# Designing a minibinder against an OsmC family protein

The target is an OsmC family protein from a Gemmatimonadota bacterium.

Target sequence: MPEGVPSPHAIEVVWEGERRYRGGREGGATLLLDGDGGAGPSPVDGLLVSLAACSAIDVVEILEKRRTPATDLSVQVEFSRAPSPPRRLTDVRLRFRVHTASERQHVERAIELSLEKYCSVSSSLAPDVRTSWEVEIEAASENGSDGR

Starting binder sequence: GKLSLAEAKEIMKEAFREFKASGSKNPDDFQDLVMEKLGVDAGEAMDYMMDLAEEAEDADPDEVYAAFDPDDFDFAYNSPLAFFYFLVFYLLNQ

All structures and outcomes described here are computed predictions, and none has been measured at the bench.

## D32Q/D47E/M50Y

In the starting binder, D32 forms a salt bridge with target R67, and D47 with target R66 and R109. Binder M50 lies against target I62, R109 and L113. Replacing all three is predicted to impair binding, and the candidate cannot be placed reliably on the target. A lost charge or a crowding tyrosine could be responsible, so the start remains the parent.

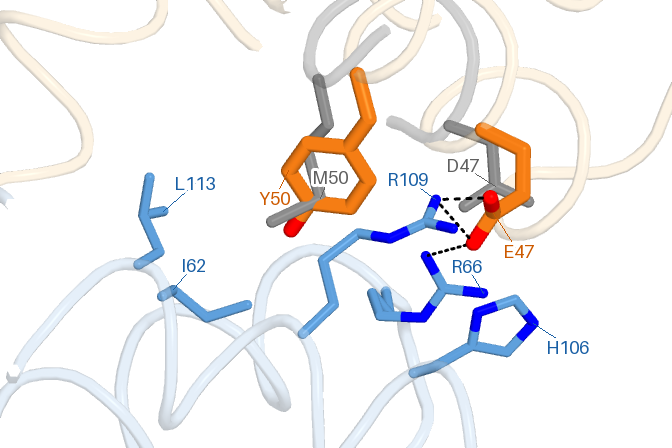
M50Y and D47E near target I62, R66, H106, R109 and L113, with old side chains gray, new ones orange and target residues blue. Dashes in these pictures mark polar contacts in a single prediction; the text goes by what most predictions agree on, which may be fewer bonds.

## Q31N/E57R/F84L

Binder Q31 hydrogen-bonds to the backbone of target K65, E57 grazes target K117, and F84 rests on target Y118. Predicted binding is essentially unchanged, and the parent stays. The shorter N31 only brushes K65, R57 puts a positive charge near K117, and L84 just reaches target L113. These look like losses, so the contacts do not explain the tolerance.

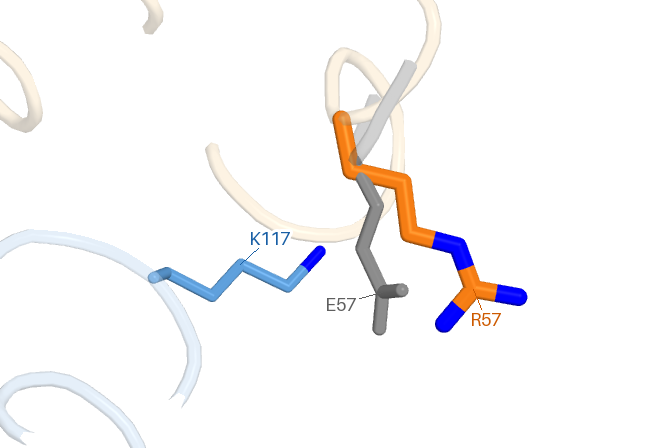
E57R beside target K117.

## S79R

Binder S79 sits in a loop, in marginal contact with target E61. With arginine here, the modelled interaction gets stronger, and this candidate becomes the parent. R79 has no consistent partner, but binder P80 now packs against target I57 and E61, and binder A42 against target R66. The benefit may be indirect, through how the loop settles.

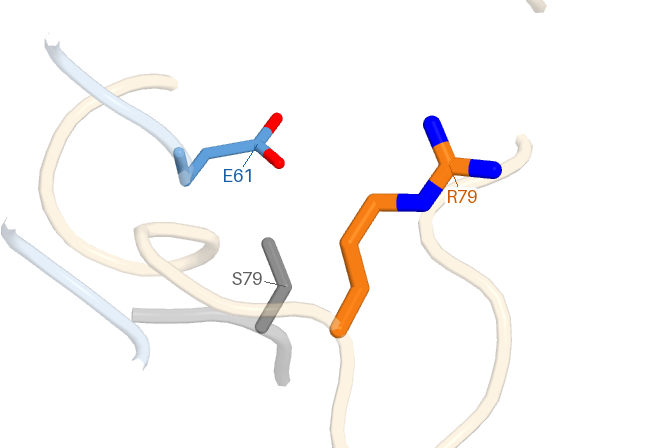
S79R beside target E61.

## D28S/M46E

Binder D28 pairs with target K65, while M46 lies along target K65 and R66. Predicted binding is sharply reduced, with no dependable docking arrangement, and both replacements are dropped. Serine gives up a salt bridge, and glutamate probably suits the nonpolar stems of these basic side chains less well than methionine. Either could do the damage.

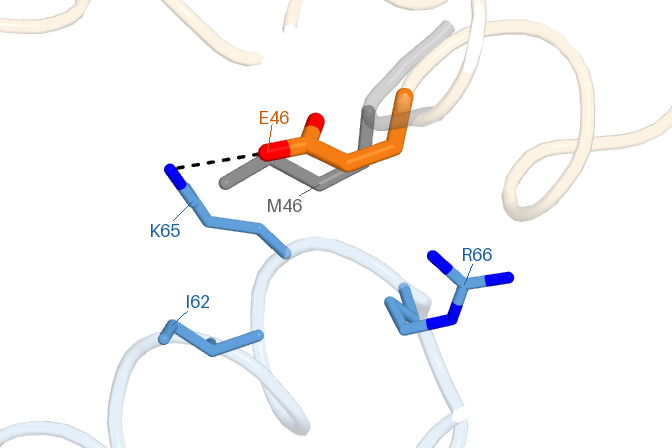
M46E near target I62, K65 and R66.

## E57M/L87E

Binder E57 and L87 make only glancing contact with target K117 and Y118, respectively. The candidate leaves predicted binding about level and is not kept. M57 packs against K117, while E87 forms a salt bridge with K117 and both packs against and hydrogen-bonds to Y118. The cost of stripping water from these polar groups may cancel the gain.

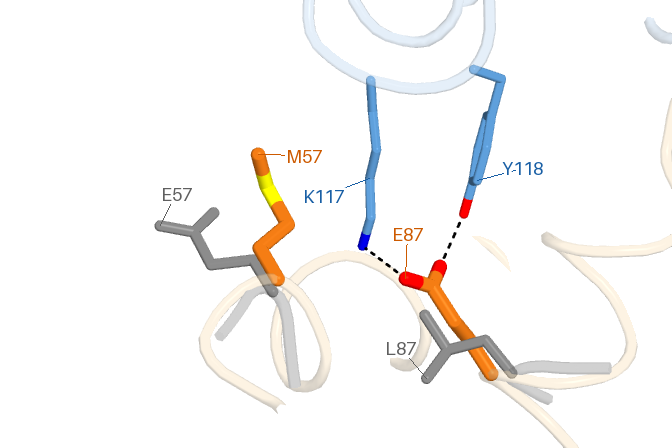
L87E and E57M near target K117 and Y118.

## D47T/A76L/F83P

Binder D47 bridges target R66 and R109, A76 has no regular target partner, and F83 leans on target Y118. This combination is predicted to improve binding and becomes the parent. T47 hydrogen-bonds to R66, P83 still meets Y118, and L76 stays off the interface. Binder M35 loses target R67, and binder R79 comes close to the like-charged target K65. The contacts do not account for the gain, but the D47 salt bridges and the F83 ring appear dispensable.

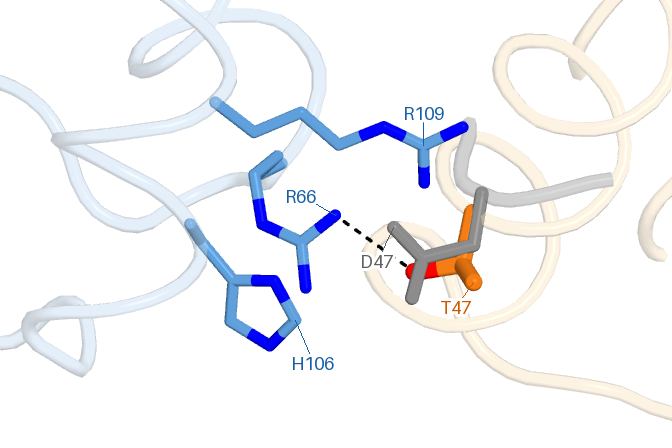
D47T near target R66, H106 and R109.

## M50L/L81F

Binder M50 spans target I62, R109 and L113, and binder L81 sits on target D58, E61 and I62. The modelled interaction gets weaker, so the parent stands. L50 holds R109 and L113 but loses I62, while F81 trades D58 for target Y118. Binder M35 regains target R67. Both replacements remain hydrophobic, which suggests that shape matters around I62.

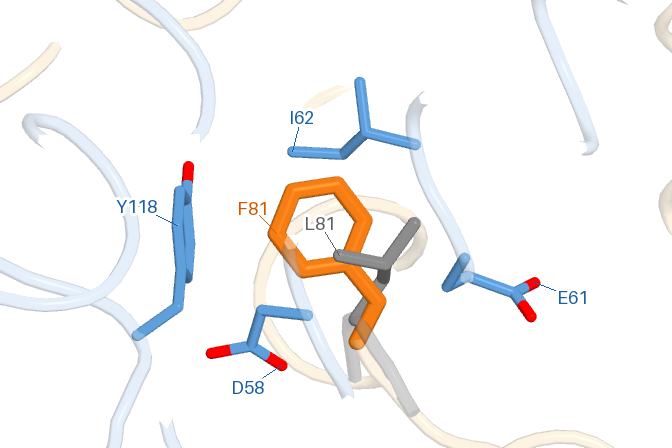
L81F among target D58, E61, I62 and Y118.

## D28A/L81W

This candidate replaces binder D28, the partner of target K65, and L81, which contacts target D58, E61 and I62. Predicted binding falls steeply, and the pair is discarded. A28 has no lasting contact, and W81 reaches target Y118 but leaves E61. The missing salt bridge and the bulky indole are both plausible causes.

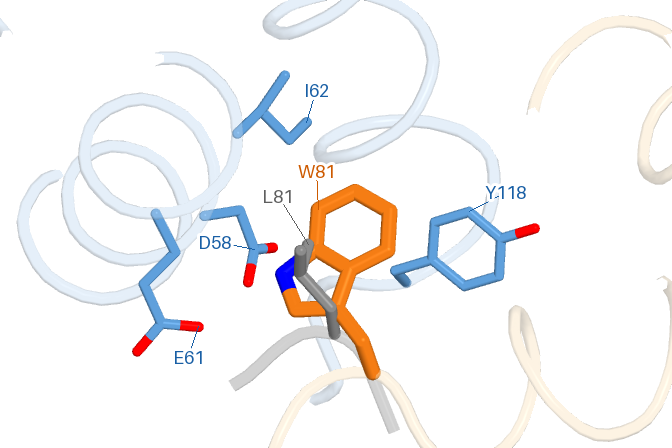
L81W among target D58, E61, I62 and Y118.

## G43D/L81I/L87Q

Binder G43 makes a backbone hydrogen bond to target R66, L81 covers target D58, E61 and I62, and L87 currently has no stable partner. Predicted binding is improved, and all three replacements carry forward. D43 keeps the backbone bond and adds a salt bridge to R66. I81 retains all three neighbours and adds target Y118, which Q87 also brushes. Elsewhere, binder M35 returns to target R67, and binder D62 meets target P2. Extending contacts while preserving the old ones probably helps, though no single replacement can take the credit.

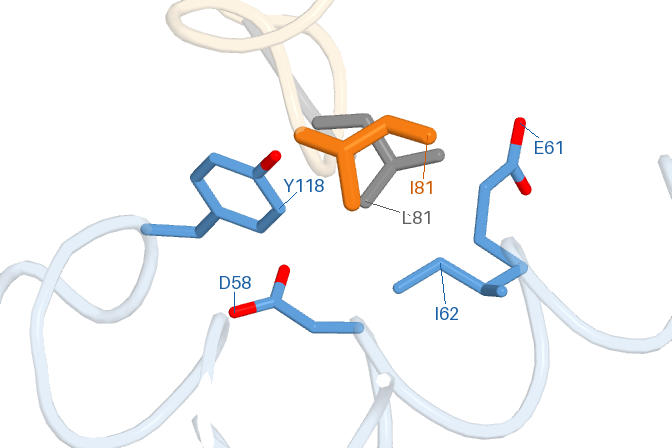
L81I among target D58, E61, I62 and Y118.

## P27D

Binder P27, in helix 2, makes no persistent target contact. Aspartate here is predicted to impair binding severely, and the parent is retained. D27 does form a salt bridge with target K65. Binder Y85 also settles on K65, and binder Q87 hydrogen-bonds to target Y118, while binder I81 loses Y118. The contacts hardly explain so large a drop, and a new salt bridge is evidently no guarantee.

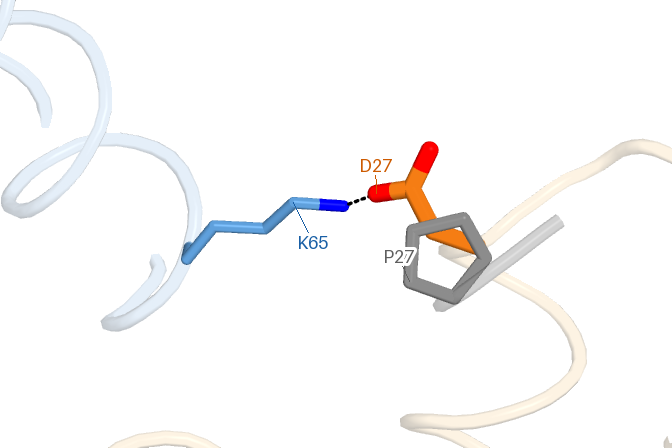
P27D beside target K65.

## P83A/Y85F

Binder P83 rests against target Y118, and Y85 skims target E61 and K65. The modelled interaction gets much weaker, and neither replacement is adopted. A83 still touches Y118, and F85 only grazes K65. Binder P80 shifts from target I57 to D58, binder E57 loses a salt bridge with target K117, and binder D62 leaves target P2. Removing the rigid proline or the tyrosine hydroxyl may reposition this part of the binder.

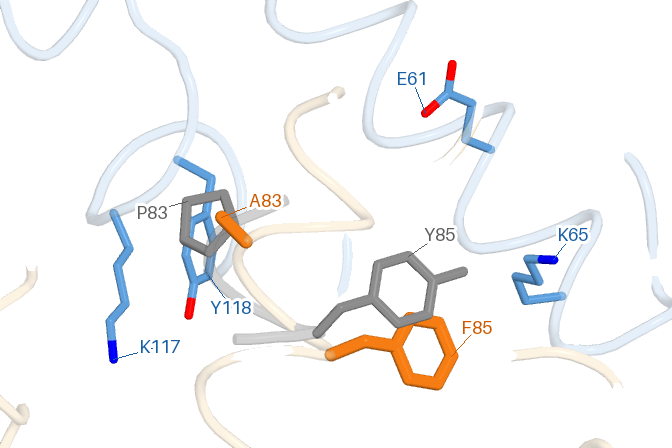
P83A and Y85F near target E61, K65, K117 and Y118.

## P27D/Y85W

In the parent, binder P27 has no regular partner and Y85 lightly touches target E61 and K65. Together these replacements are predicted to improve binding, giving a new parent. D27 pairs with K65, despite lying near the like-charged E61. W85 and binder Q31 now pack against K65, and binder M46 reaches target I62. Since P27D alone fares badly in the same parent, Y85W makes the difference, perhaps by supporting the lysine's stem with its broad ring. Whether it needs D27 is untested.

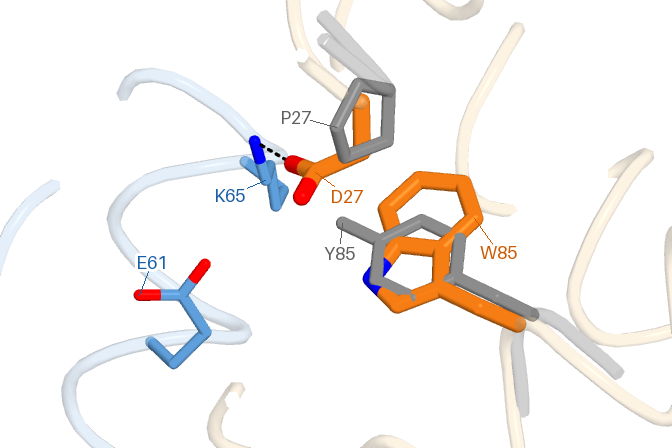
P27D and Y85W near target E61 and K65.

## M50K

Binder M50 packs against target I62, R109 and L113, with a backbone hydrogen bond to R109. Lysine greatly reduces predicted binding and is rejected. No trustworthy complex emerges, probably because a positive charge is forced between hydrophobic residues and beside an arginine. The tyrosine and leucine candidates also fare worse, although both carry other replacements.

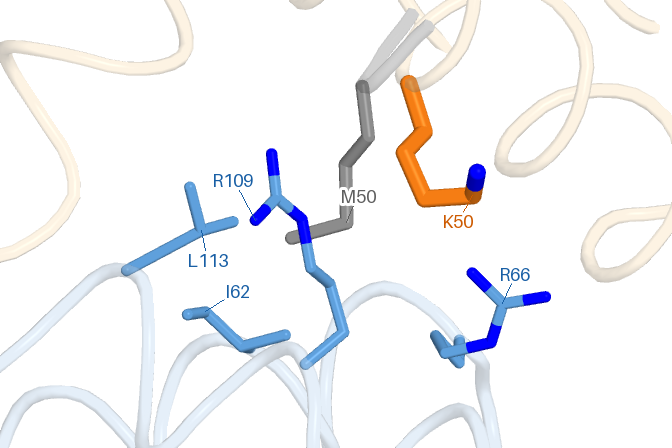
M50K near target I62, R66, R109 and L113.

## D51E/E54D/I81L

Binder D51 and E54 both form salt bridges with target R109. Binder I81 contacts target D58, E61, I62 and Y118, with a backbone hydrogen bond to D58. These conservative replacements weaken the modelled interaction greatly and are set aside. D54 keeps its bridge, but E51 and binder M50 both lose R109. L81 retains the packing without the hydrogen bond. Side-chain length and branching seem to matter even when charge is preserved.

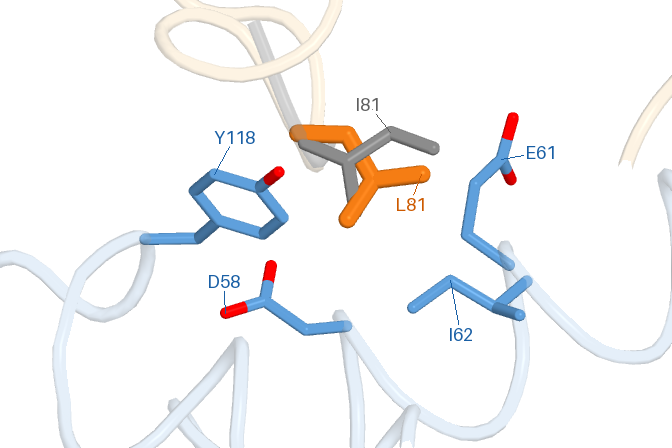
I81L among target D58, E61, I62 and Y118.

## D28N/P80T

Binder D28 forms a salt bridge with target K65, and P80 lies on target I57 and E61. Predicted binding is strongly reduced, leaving the parent in place. N28 offers K65 only a hydrogen bond, and T80 exchanges E61 for target D58. Binder I81 loses its backbone bond to D58, though binder D43 gains a hydrogen bond to target H106. A lost charge, a looser loop or both may be the cause.

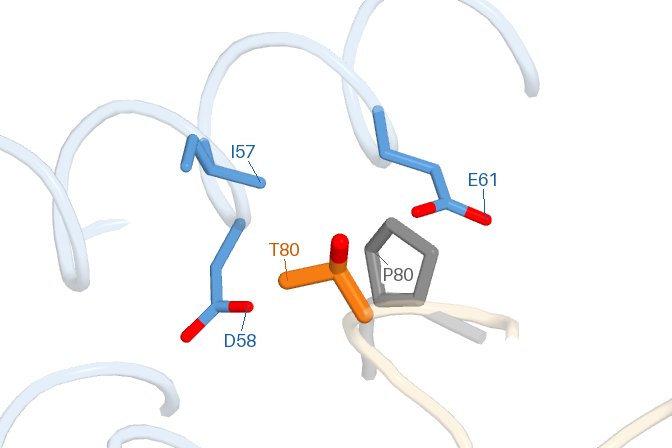
P80T near target I57, D58 and E61.

## F84Y

Binder F84 packs against target Y118. Adding a hydroxyl is predicted to impair binding, so phenylalanine stays. Y84 keeps the same contact, which leaves the loss unexplained. The hydroxyl may lack a partner, an idea consistent with nonpolar leucine being tolerated in an earlier combination.

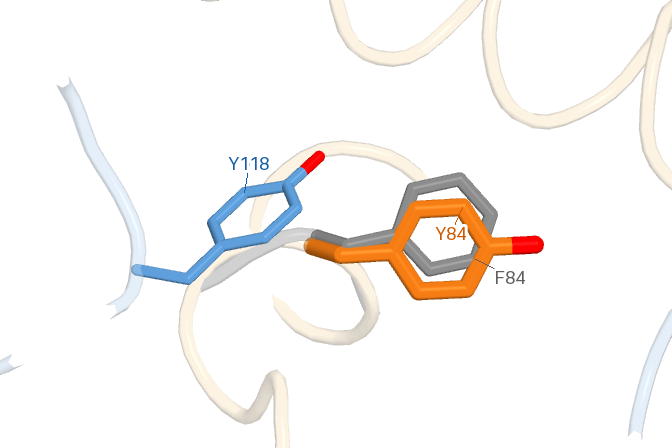
F84Y beside target Y118.

## The final design

The best design is the P27D/Y85W candidate, which differs from the start by P27D/G43D/D47T/A76L/S79R/L81I/F83P/Y85W/L87Q. Its predicted binding is greatly improved over the start, and its interface is modelled with confidence.

Final binder sequence: GKLSLAEAKEIMKEAFREFKASGSKNDDDFQDLVMEKLGVDADEAMTYMMDLAEEAEDADPDEVYAAFDPDDFDFLYNRPIAPFWFQVFYLLNQ

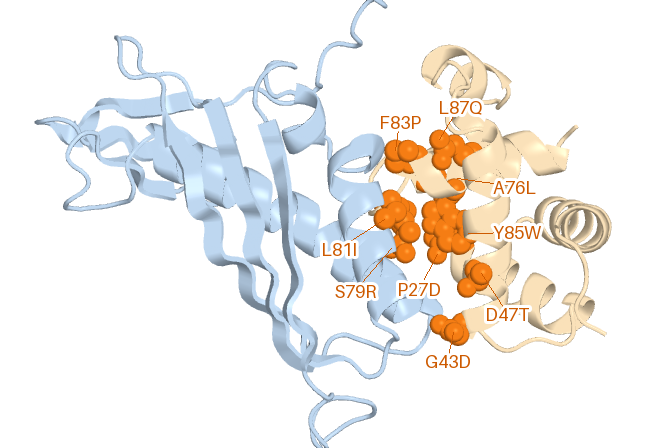
The whole final complex, with the target pale blue, the binder pale orange and side chains that differ from the start as orange spheres.

## What this target wants

The predictions favor acidic binder residues facing the target's basic ones: D28 at K65, D32 at R67, D43 at R66, and D51 and E54 at R109. Every candidate that replaces D28 fares far worse, though always alongside another replacement. Binder D27 is favored only in company with W85, which packs on target K65.

Between these charges, the predictions favor close nonpolar packing. Binder M46 and M50 meet target I62, with M50 extending to L113. Binder P80 and I81 fit the surface formed by target I57, D58, E61 and I62, while binder I81, P83 and F84 gather around target Y118. In the same loop as P80, binder R79 is favored and ends up paired with target E61.

The clearest things to avoid are lysine at binder position 50, tyrosine at 84, and aspartate at 27 while 85 is still tyrosine. Combined replacements also argue against glutamate at 46, aromatics at 81, exchanging the acids at 51 and 54, and removing the prolines at 80 and 83. Extra contacts around target K117 bring no predicted gain in the combination tried.